# Mutating a nanobody against a DUF6275 family protein

The target is a DUF6275 family protein from Limosilactobacillus oris.

Target sequence: MTTEQFIKLAKEKVKDYTYQEVLCKDESYSDHFSTFVVWQVKVLQNYKALLATSINGDQHYYEATYNGDKNQLYLDVYNKEDNKNFGVKKHDDQKYTVQVIKNIPNSFLNIEMYDSKILFSTAAEKIGWRTHFTQAELDRLKQRDDIAIDWSKAIIEPVEDD

Starting nanobody, numbered sequentially along the chain: QVQLVESGGGVVQAGGSLRLSCAASGSGFRILSMAWYRQAPGNVRRLVAAITSGGGRTNYEDSVRGRFTISRDNAENTVSLQMNSLKPEDTAIYYCNVFYYDSYTKRYQTSWGQGTQVTVSS

In silico complex, binder last:
């Protein structure tokens, strides 16, 4: 059984089911729809695919499974039972710069991406160096013993992430 | 406790070149970065170029990129600004700035030079 042979067989079984059970043997529709693969997978000699048709109002999904050990094809027919939506909140990814002395553009904290080394320069980001930090990153930086910044006096301002 | 002495300003024709120099002196400090700023009449003082204490990293204002070069001599605690292809818009008072760690106060601090006039005539 090849992948092409499996897909051909799966589509034939979906078409047969659709003709019999969805179209109620009405041949006026038999050539006016397509069957397509939503996804497929192969592991060794076993195959699985999810299929659907182009028929308006047909809410079926078809899961074809070929068991290569048994030489059997299974077709599971699914109907949609419900549709619900849920709002998902995005993480706050607001970033900030840290300026040690107000109005001194060369006093911004720069952190090396890999070794976390420190230098002070402008807020312009360069390859390998960061000047834009999330609140979580700022909280971690405040815990570092090697950063001798007075965090109560540092100027921390929001910046648009690039 | 850091004293800064600027030199090299003056009057030059458009398209000309100038080199500014700034020497830092004093004791009990560790330089973290050095910079040149400029202030045109009626405007605020703006960063022109900055260089890290090791001299390996530079930053430039967009309007001077490719025309100005900041460099540092670590042995002399001197920063220089080579200004090429000067334009009338570059006319300003140029200030040297040092951002440093003061070993006595254990605080980050900054010092400014007195300023040097650069005038670019048409």
């Amino acid at each position: 059984m090849t992948t092409e042979q499996f897909i051909k067989l799966a589509k034939e079984k979906v078409k047969d089911y659709t003709y019999q059970e969805v179209l109620c043997k009405d041949e006026s529709y038999s050539d006016h729809f397509s069957t397509f693969v939503v996804w497929q997978v192969k592991v060794l000699q076993n195959y699985k695919a999810l299929l659907a048709t182009s028929i308006n109002g047909d809410q079926h999904y078809y899961e074809a499974t070929y068991n290569g050990d048994k030489n059997q094809l299974y077709l599971d027919v699914y109907n949609k039972e419900d549709n619900k939506n849920f709002g998902v909140k995005k993480h706050d990814d607001q970033k900030y710069t840290v300026q040690v002395i107000k109005n001194i553009p060369n006093s911004f904290l720069n952190i090396e991406m890999y070794d976390s080394k420190i230098l002070f320069s402008t807020a312009a980001e360069k390859i390998g160096w960061r000047t834009h930090f999330t609140q979580a990153e700022l909280d971690r930086l405040k815990q570092r013993d090697d950063i001798a910044i007075d965090w109560s006096k540092a100027i921390i301002e929001p910046v648009e992430d690039d | 406790q850091v004293q800064l002495v600027e030199s090299g300003g003056g009057v030059v024709q458009a398209g000309g070149s100038l080199r500014l120099s700034c020497a830092a002196s004093g004791s009990g400090f560790r330089i973290l970065s050095m910079a040149w700023y400029r202030q045109a009449p009626g405007n605020v003082r703006r960063l022109v170029a900055a260089i890290t204490s090791g001299g390996g990293r530079t930053n430039y204002e967009d309007s001077v990129r490719g025309r100005f070069t900041i460099s540092r001599d670590n042995a002399e605690n001197t920063v220089s600004l080579q200004m090429n292809s000067l334009k009338p818009e570059d006319t300003a008072i140029y200030y040297c700035n040092v951002f440093y760690y003061d070993s006595y106060t254990k605080r980050y601090q900054t010092s400014w030079g007195q300023g040097t006039q650069v005038t670019v005539s048409s």

All structures and changes in binding described here are computational predictions, not measurements.

## 1. A35Q

A35, in the nanobody's CDR1, rests against target N106. With glutamine there, predicted affinity is lower, and the starting design remains the parent sequence. The variant has no reliable binding pose, so its contacts are unknown. Glutamine is much longer than alanine and may not fit so close to N106.

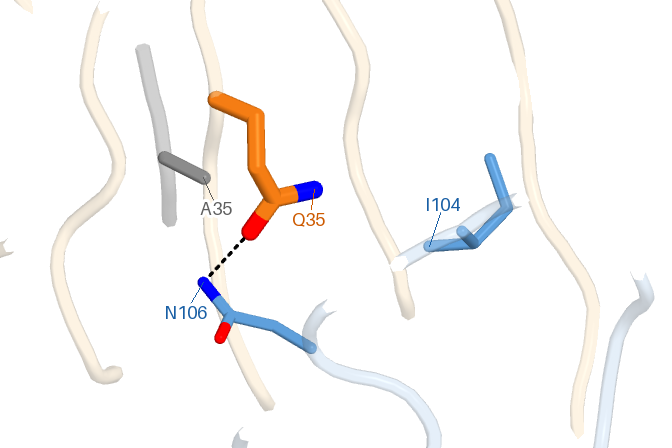
A35Q beside target I104 and N106, with the old side chain gray, the new one orange and target residues blue. Throughout, dashed lines are the polar contacts of just the one model drawn; the text counts only contacts that most of the models share.

## 2. F99D+Y108E

Both positions lie in CDR3. F99 contacts target V100, I101, S107 and F120, while Y108 lies against target V100, F120, A148 and I149. Predicted affinity is far lower, and the pair is dropped. No dependable pose emerges. Burying two carboxylates against this mostly hydrophobic surface would cost them their water with little in return, though their separate effects are unknown.

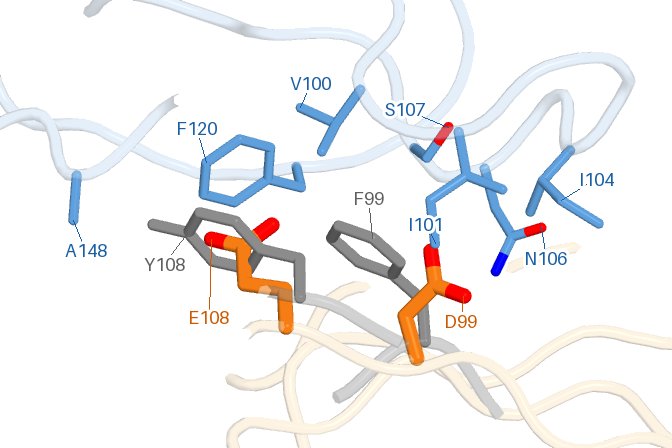
F99D+Y108E overlaid on the parent pose, near target V100, I101, F120 and A148.

## 3. T52M+T58Y

In CDR2, T52 touches target L119, and the backbone of T58 hydrogen-bonds to target K126. The variant is much lower in predicted affinity and is set aside. Its placement on the target is uncertain. Both replacements are larger than threonine, so crowding is plausible, but either could be responsible.

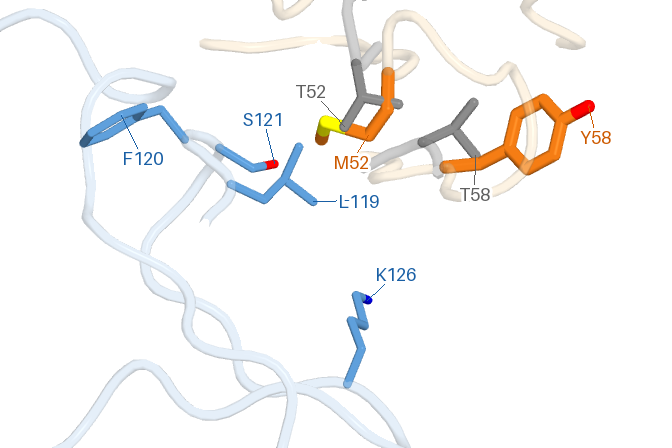
T52M+T58Y near target L119, F120, S121 and K126.

## 4. S33G+T110I

S33 in CDR1 makes hydrogen bonds to target N106, including its backbone. The nanobody's T110, in CDR3, sits against target I101 and I104. Together the mutations give far lower predicted affinity, and neither is kept. There is no trustworthy pose to inspect. Glycine removes the serine hydroxyl and can loosen a loop, which seems a likelier problem than isoleucine among hydrophobic neighbors, but the pair cannot settle that.

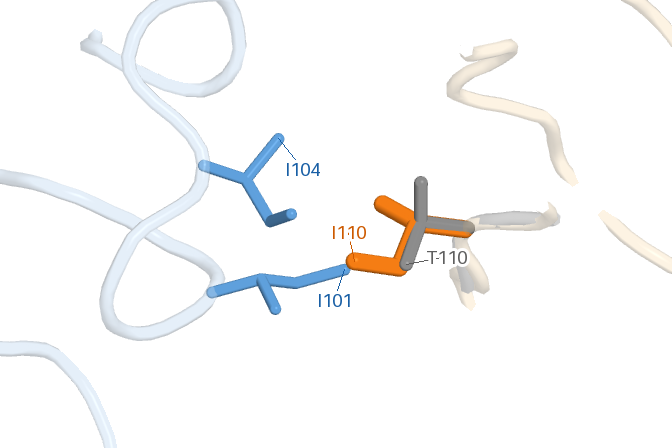
T110I overlaid on the parent pose, beside target I101 and I104.

## 5. F99G

This mutation removes the CDR3 ring that lies against target V100, I101, S107 and F120. Predicted affinity is lower, so F99 stays. Although the variant cannot be placed with confidence, a single mutation ties the loss to this position. Glycine probably leaves a hollow where the ring covered hydrophobic surface, and may make the loop more flexible.

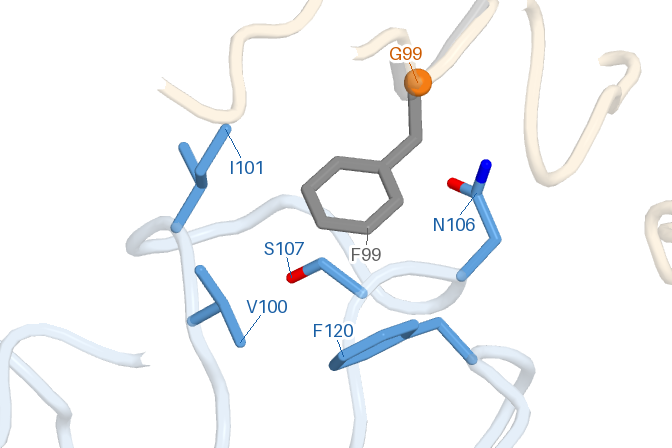
F99G overlaid on the parent pose, among target V100, I101, N106, S107 and F120.

## 6. R57L+T110F

R57 in CDR2 hydrogen-bonds to target N110 and the backbone of A124. It also lies along target L119, W129 and K126, whose positive charge it shares. T110 touches target I101 and I104. The result is a much lower predicted affinity, and the parent sequence stands. No convincing pose is found. Branched leucine may fit poorly where a long, flexible chain lay, or phenylalanine may be too bulky at 110.

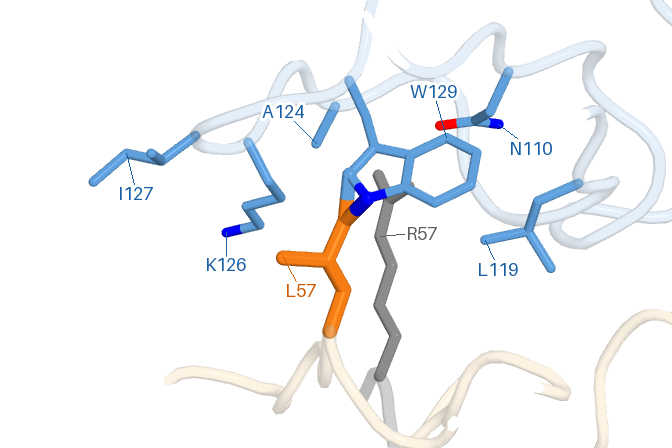
R57L among target N110, L119, A124, K126 and W129.

## 7. R57M+F99S

R57 again gives up its polar tip beside target N110, A124 and K126, while F99 loses the ring facing target V100, I101, S107 and F120. Predicted affinity is far lower, and the variant is discarded. The pose is again unresolved. Since removing the F99 ring is already costly on its own, serine is a reasonable suspect, and the result says little about methionine at 57.

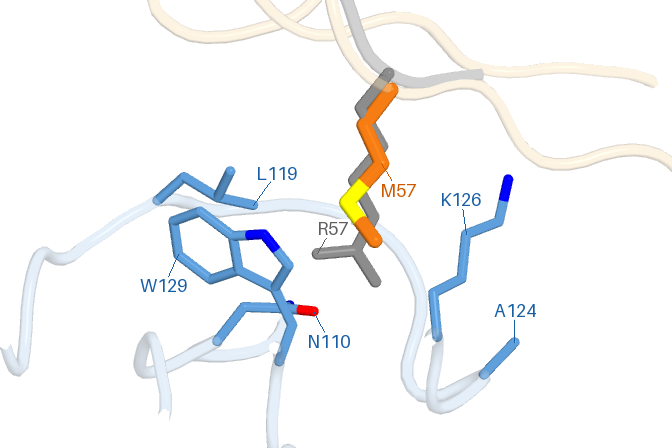
R57M overlaid on the parent pose, near target N110, L119, K126 and W129.

## 8. S33N

Here the CDR1 serine that hydrogen-bonds to target N106 becomes asparagine. Predicted affinity is higher, and this variant becomes the parent sequence. N33 keeps the bonds to N106 and its backbone, packs against that residue, and adds a hydrogen bond to the backbone of target F120. The amide reaches farther than a hydroxyl and offers separate donor and acceptor groups, which probably lets it bridge these two parts of the target.

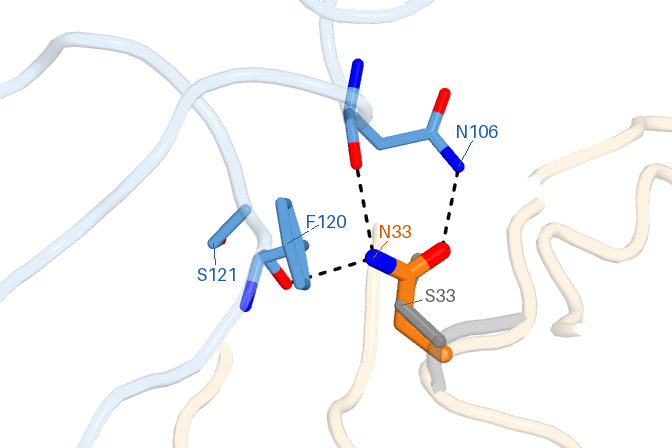
S33N with the two binders superposed, beside target N106, F120 and S121.

## 9. N97R+Y108I

N97 in CDR3 hydrogen-bonds to target N106, and Y108 covers target V100, F120, A148 and I149. This combination has far lower predicted affinity and goes no further. No pose is reliable. A long, charged arginine may disrupt the close hydrogen bonding around N106. Isoleucine remains hydrophobic, but its branching next to the backbone could also contribute.

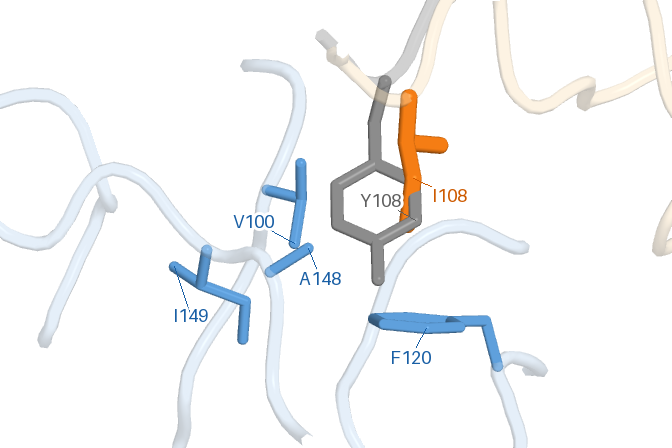
Y108I overlaid on the parent pose, near target V100, F120, A148 and I149.

## 10. N33S+F99L

N33 bridges target N106 and the F120 backbone, while F99 contacts target V100, I101, S107 and F120. Predicted affinity comes out lower, leaving the parent sequence unchanged. L99 reaches the same four residues as phenylalanine, but S33 retains only hydrogen bonding to N106, with neither backbone bond. The contacts point toward position 33, although leucine could also fill its space less well.

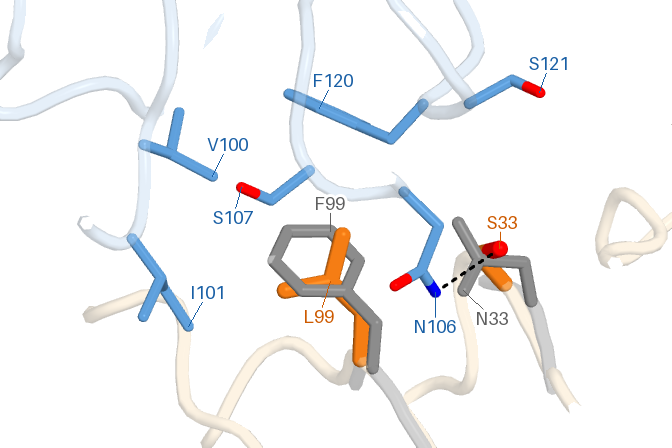
N33S+F99L among target V100, I101, N106, S107 and F120.

## 11. Y108L

Leucine replaces the CDR3 tyrosine lying against target V100, F120, A148 and I149. Predicted affinity is about the same, and the parent sequence keeps Y108. L108 touches all four residues. This suggests that the patch needs a well-fitting hydrophobic group, with no special requirement for an aromatic ring or a hydroxyl.

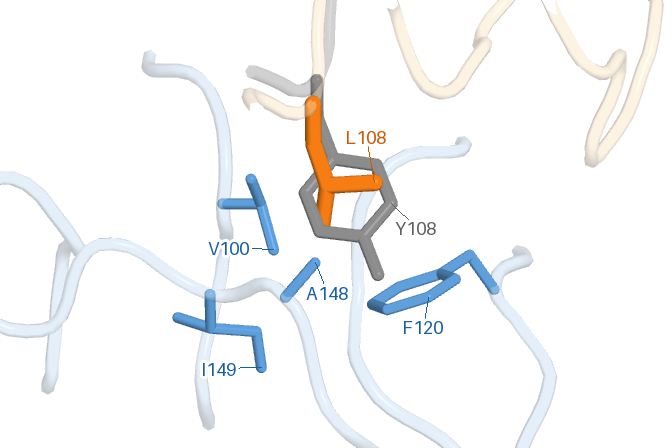
Y108L against target V100, F120, A148 and I149.

## 12. G56N+N97Q

G56 in CDR2 has no lasting contact with the target, whereas N97 hydrogen-bonds to target N106. With both changed, predicted affinity is much lower, and neither is retained. The binding pose is uncertain. Glutamine's extra methylene may push the amide out of register with N106. Alternatively, CDR2 may need a backbone conformation that favors glycine.

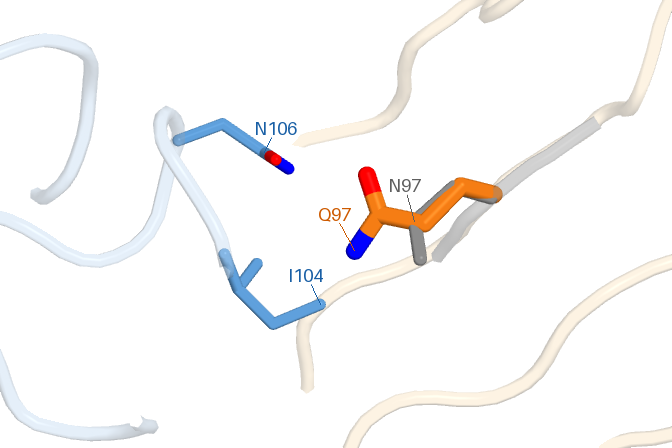
N97Q overlaid on the parent pose, beside target I104 and N106.

## 13. S53T+Q109E

S53 in CDR2 makes no consistent target contact, and Q109 in CDR3 only grazes target I101. The pair gives higher predicted affinity, and both mutations enter the parent sequence. T53 still has no steady partner, E109 still just brushes I101, and the nanobody's R57 loses its packing against target L119. These contacts do not explain the gain, and neither mutation can be credited alone.

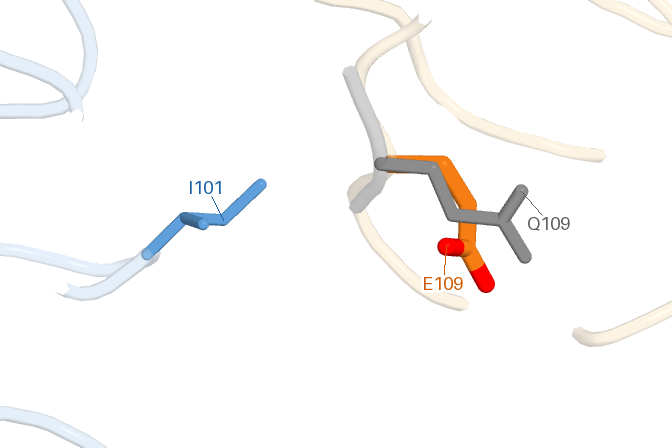
Q109E beside target I101.

## 14. N33S+T105E

N33 links target N106 to the F120 backbone, while the nanobody's T105, in CDR3, has no regular target contact. Predicted affinity is far lower, so the parent sequence holds. S33 keeps only hydrogen bonding to N106, and E105 finds no steady partner. Elsewhere, R57 regains target L119, and framework R65 lies near the like charge of target K126. The lost bridge at 33 is the likeliest cause.

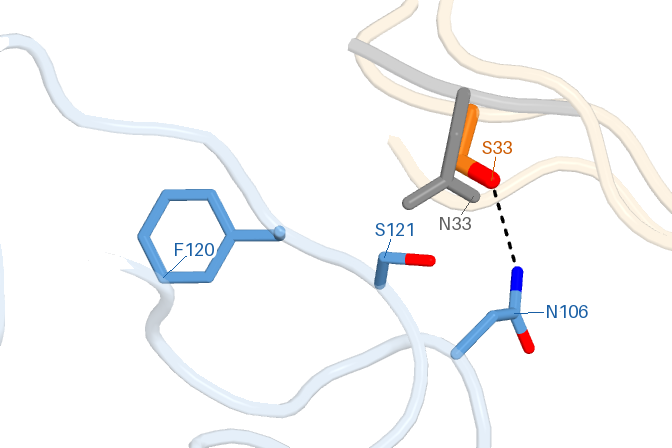
N33S near target N106, F120 and S121.

## 15. N33S

The CDR1 asparagine spanning target N106 and F120 now reverts to serine alone. Again predicted affinity is far lower, and N33 is retained. Serine still hydrogen-bonds to N106 but loses the packing and both backbone bonds, probably because it is too short. This isolates position 33 and shows that T105E is not needed to account for the previous variant's large drop.

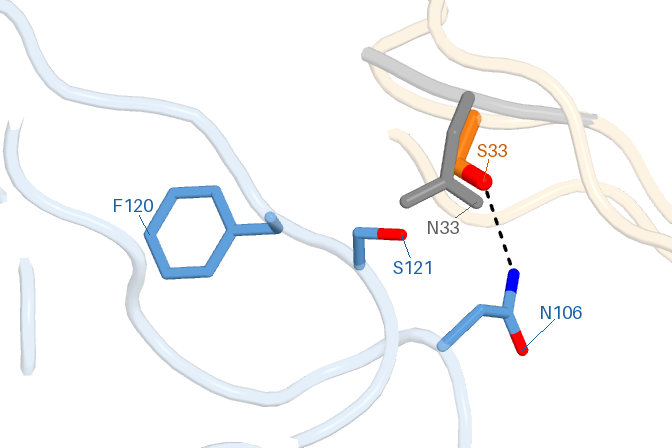
N33S on its own, with target N106, F120 and S121.

## 16. L32F

L32 in CDR1 leans on target F120. Phenylalanine leaves predicted affinity essentially unchanged, and leucine stays in the parent sequence. F32 touches the same residue and gains no other partner. Either hydrophobic side chain seems adequate, with no evident benefit from pairing two aromatic rings.

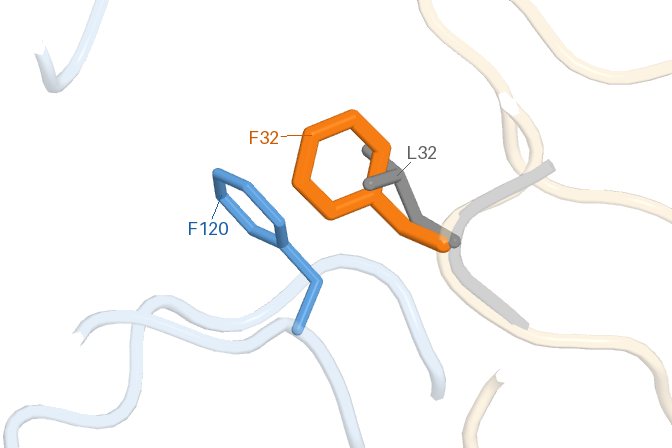
L32F beside target F120.

## 17. R57M+Y104D

In the current parent sequence, R57 hydrogen-bonds to target N110 and the A124 backbone and lies against K126. The nanobody's Y104, in CDR3, has no stable target contact. Predicted affinity is higher, and both mutations are carried forward.

M57 gives up the hydrogen bonds but packs against target N110, L119, K126 and W129, while D104 remains without a steady partner. Methionine's flexible, nonpolar chain plausibly suits L119 and W129 and avoids placing a positive charge beside K126. D104 could still contribute indirectly, so the credit belongs to the pair. The contrast with variant 7 supports suspecting F99S there, although the parent sequences differ.

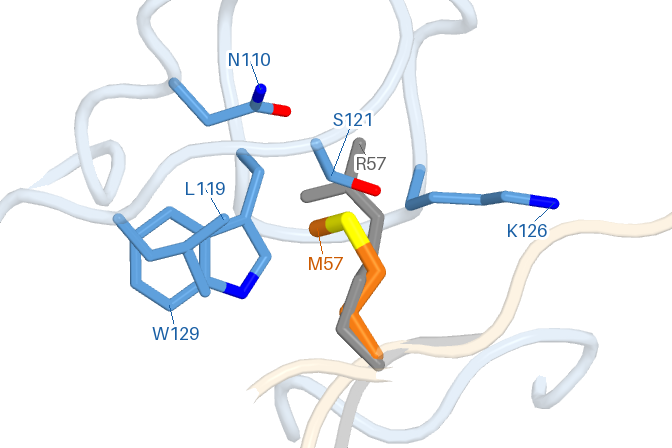
R57M with the two binders superposed, among target N110, L119, S121, K126 and W129.

## 18. Y100F+Y101L

Of these two CDR3 tyrosines, Y100 has no persistent target contact and Y101 lightly touches target A148. There is little change in predicted affinity, and the parent sequence is kept. F100 also lacks a steady partner, and L101 just skims A148. Both positions appear peripheral, which would explain their tolerance.

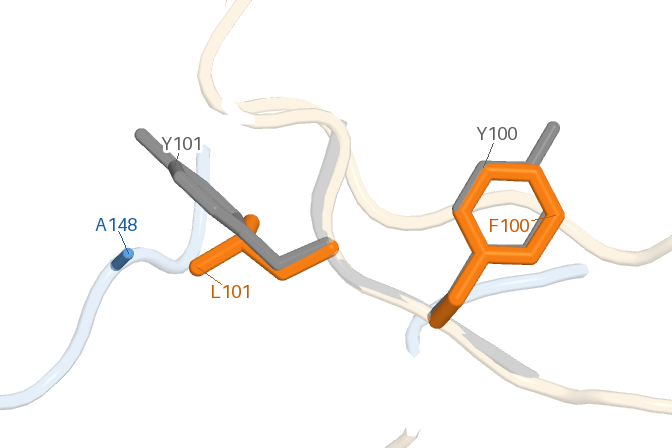
Y100F+Y101L near target A148.

## The resulting design

The best design is variant 17, which carries S33N+S53T+R57M+Y104D+Q109E. Its predicted affinity is far higher than that of the starting nanobody, and its interface is modelled with confidence.

Final sequence: QVQLVESGGGVVQAGGSLRLSCAASGSGFRILNMAWYRQAPGNVRRLVAAITTGGGMTNYEDSVRGRFTISRDNAENTVSLQMNSLKPEDTAIYYCNVFYYDSDTKRYETSWGQGTQVTVSS

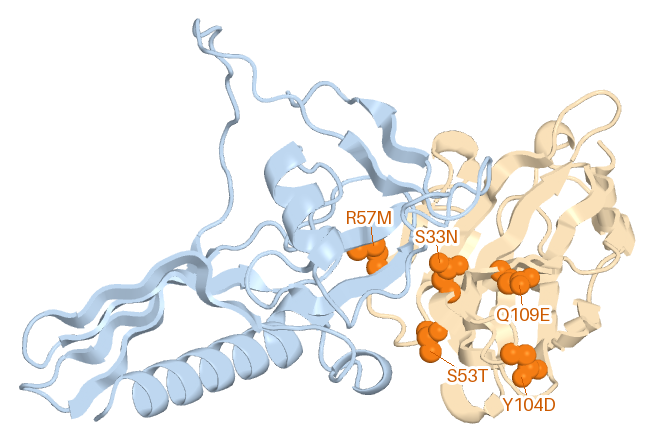
The final complex, with the target pale blue, the nanobody pale orange and side chains that differ from the start as orange spheres.

## What this target wants from a binder

The predictions favor closely fitted polar groups around target N106, which hydrogen-bonds to nanobody N33, Y37 and N97. The best evidence is for asparagine at 33, which also reaches the target F120 backbone. Alanine is preferred to glutamine at 35, and both variants that lengthen N97 fare badly, though each carries a second mutation.

Around this center, the predictions favor hydrophobic cover. Nanobody F99 and Y108 lie over target V100 and F120 and their neighbors, and L32 also meets F120. Leucine serves about equally at 108, as does phenylalanine at 32. Nanobody T110 and W112 contact target I104, while Y37 and L47 contact target P105, so framework residues carry part of the interface.

In CDR2, T52 touches target L119, and N59 hydrogen-bonds to target S121 and T122. Methionine at 57, introduced together with D104, appears to suit target L119 and W129. Nanobody R65 and R107 remain near the like charges of target K126 and K153, respectively, but neither is mutated here.

The predictions argue most directly against shortening N33, removing the F99 ring without a hydrophobic substitute, and adding bulk at 35. Paired mutations also suggest avoiding acidic side chains at 99 and 108, and larger ones at 52, 58, 97 and 110.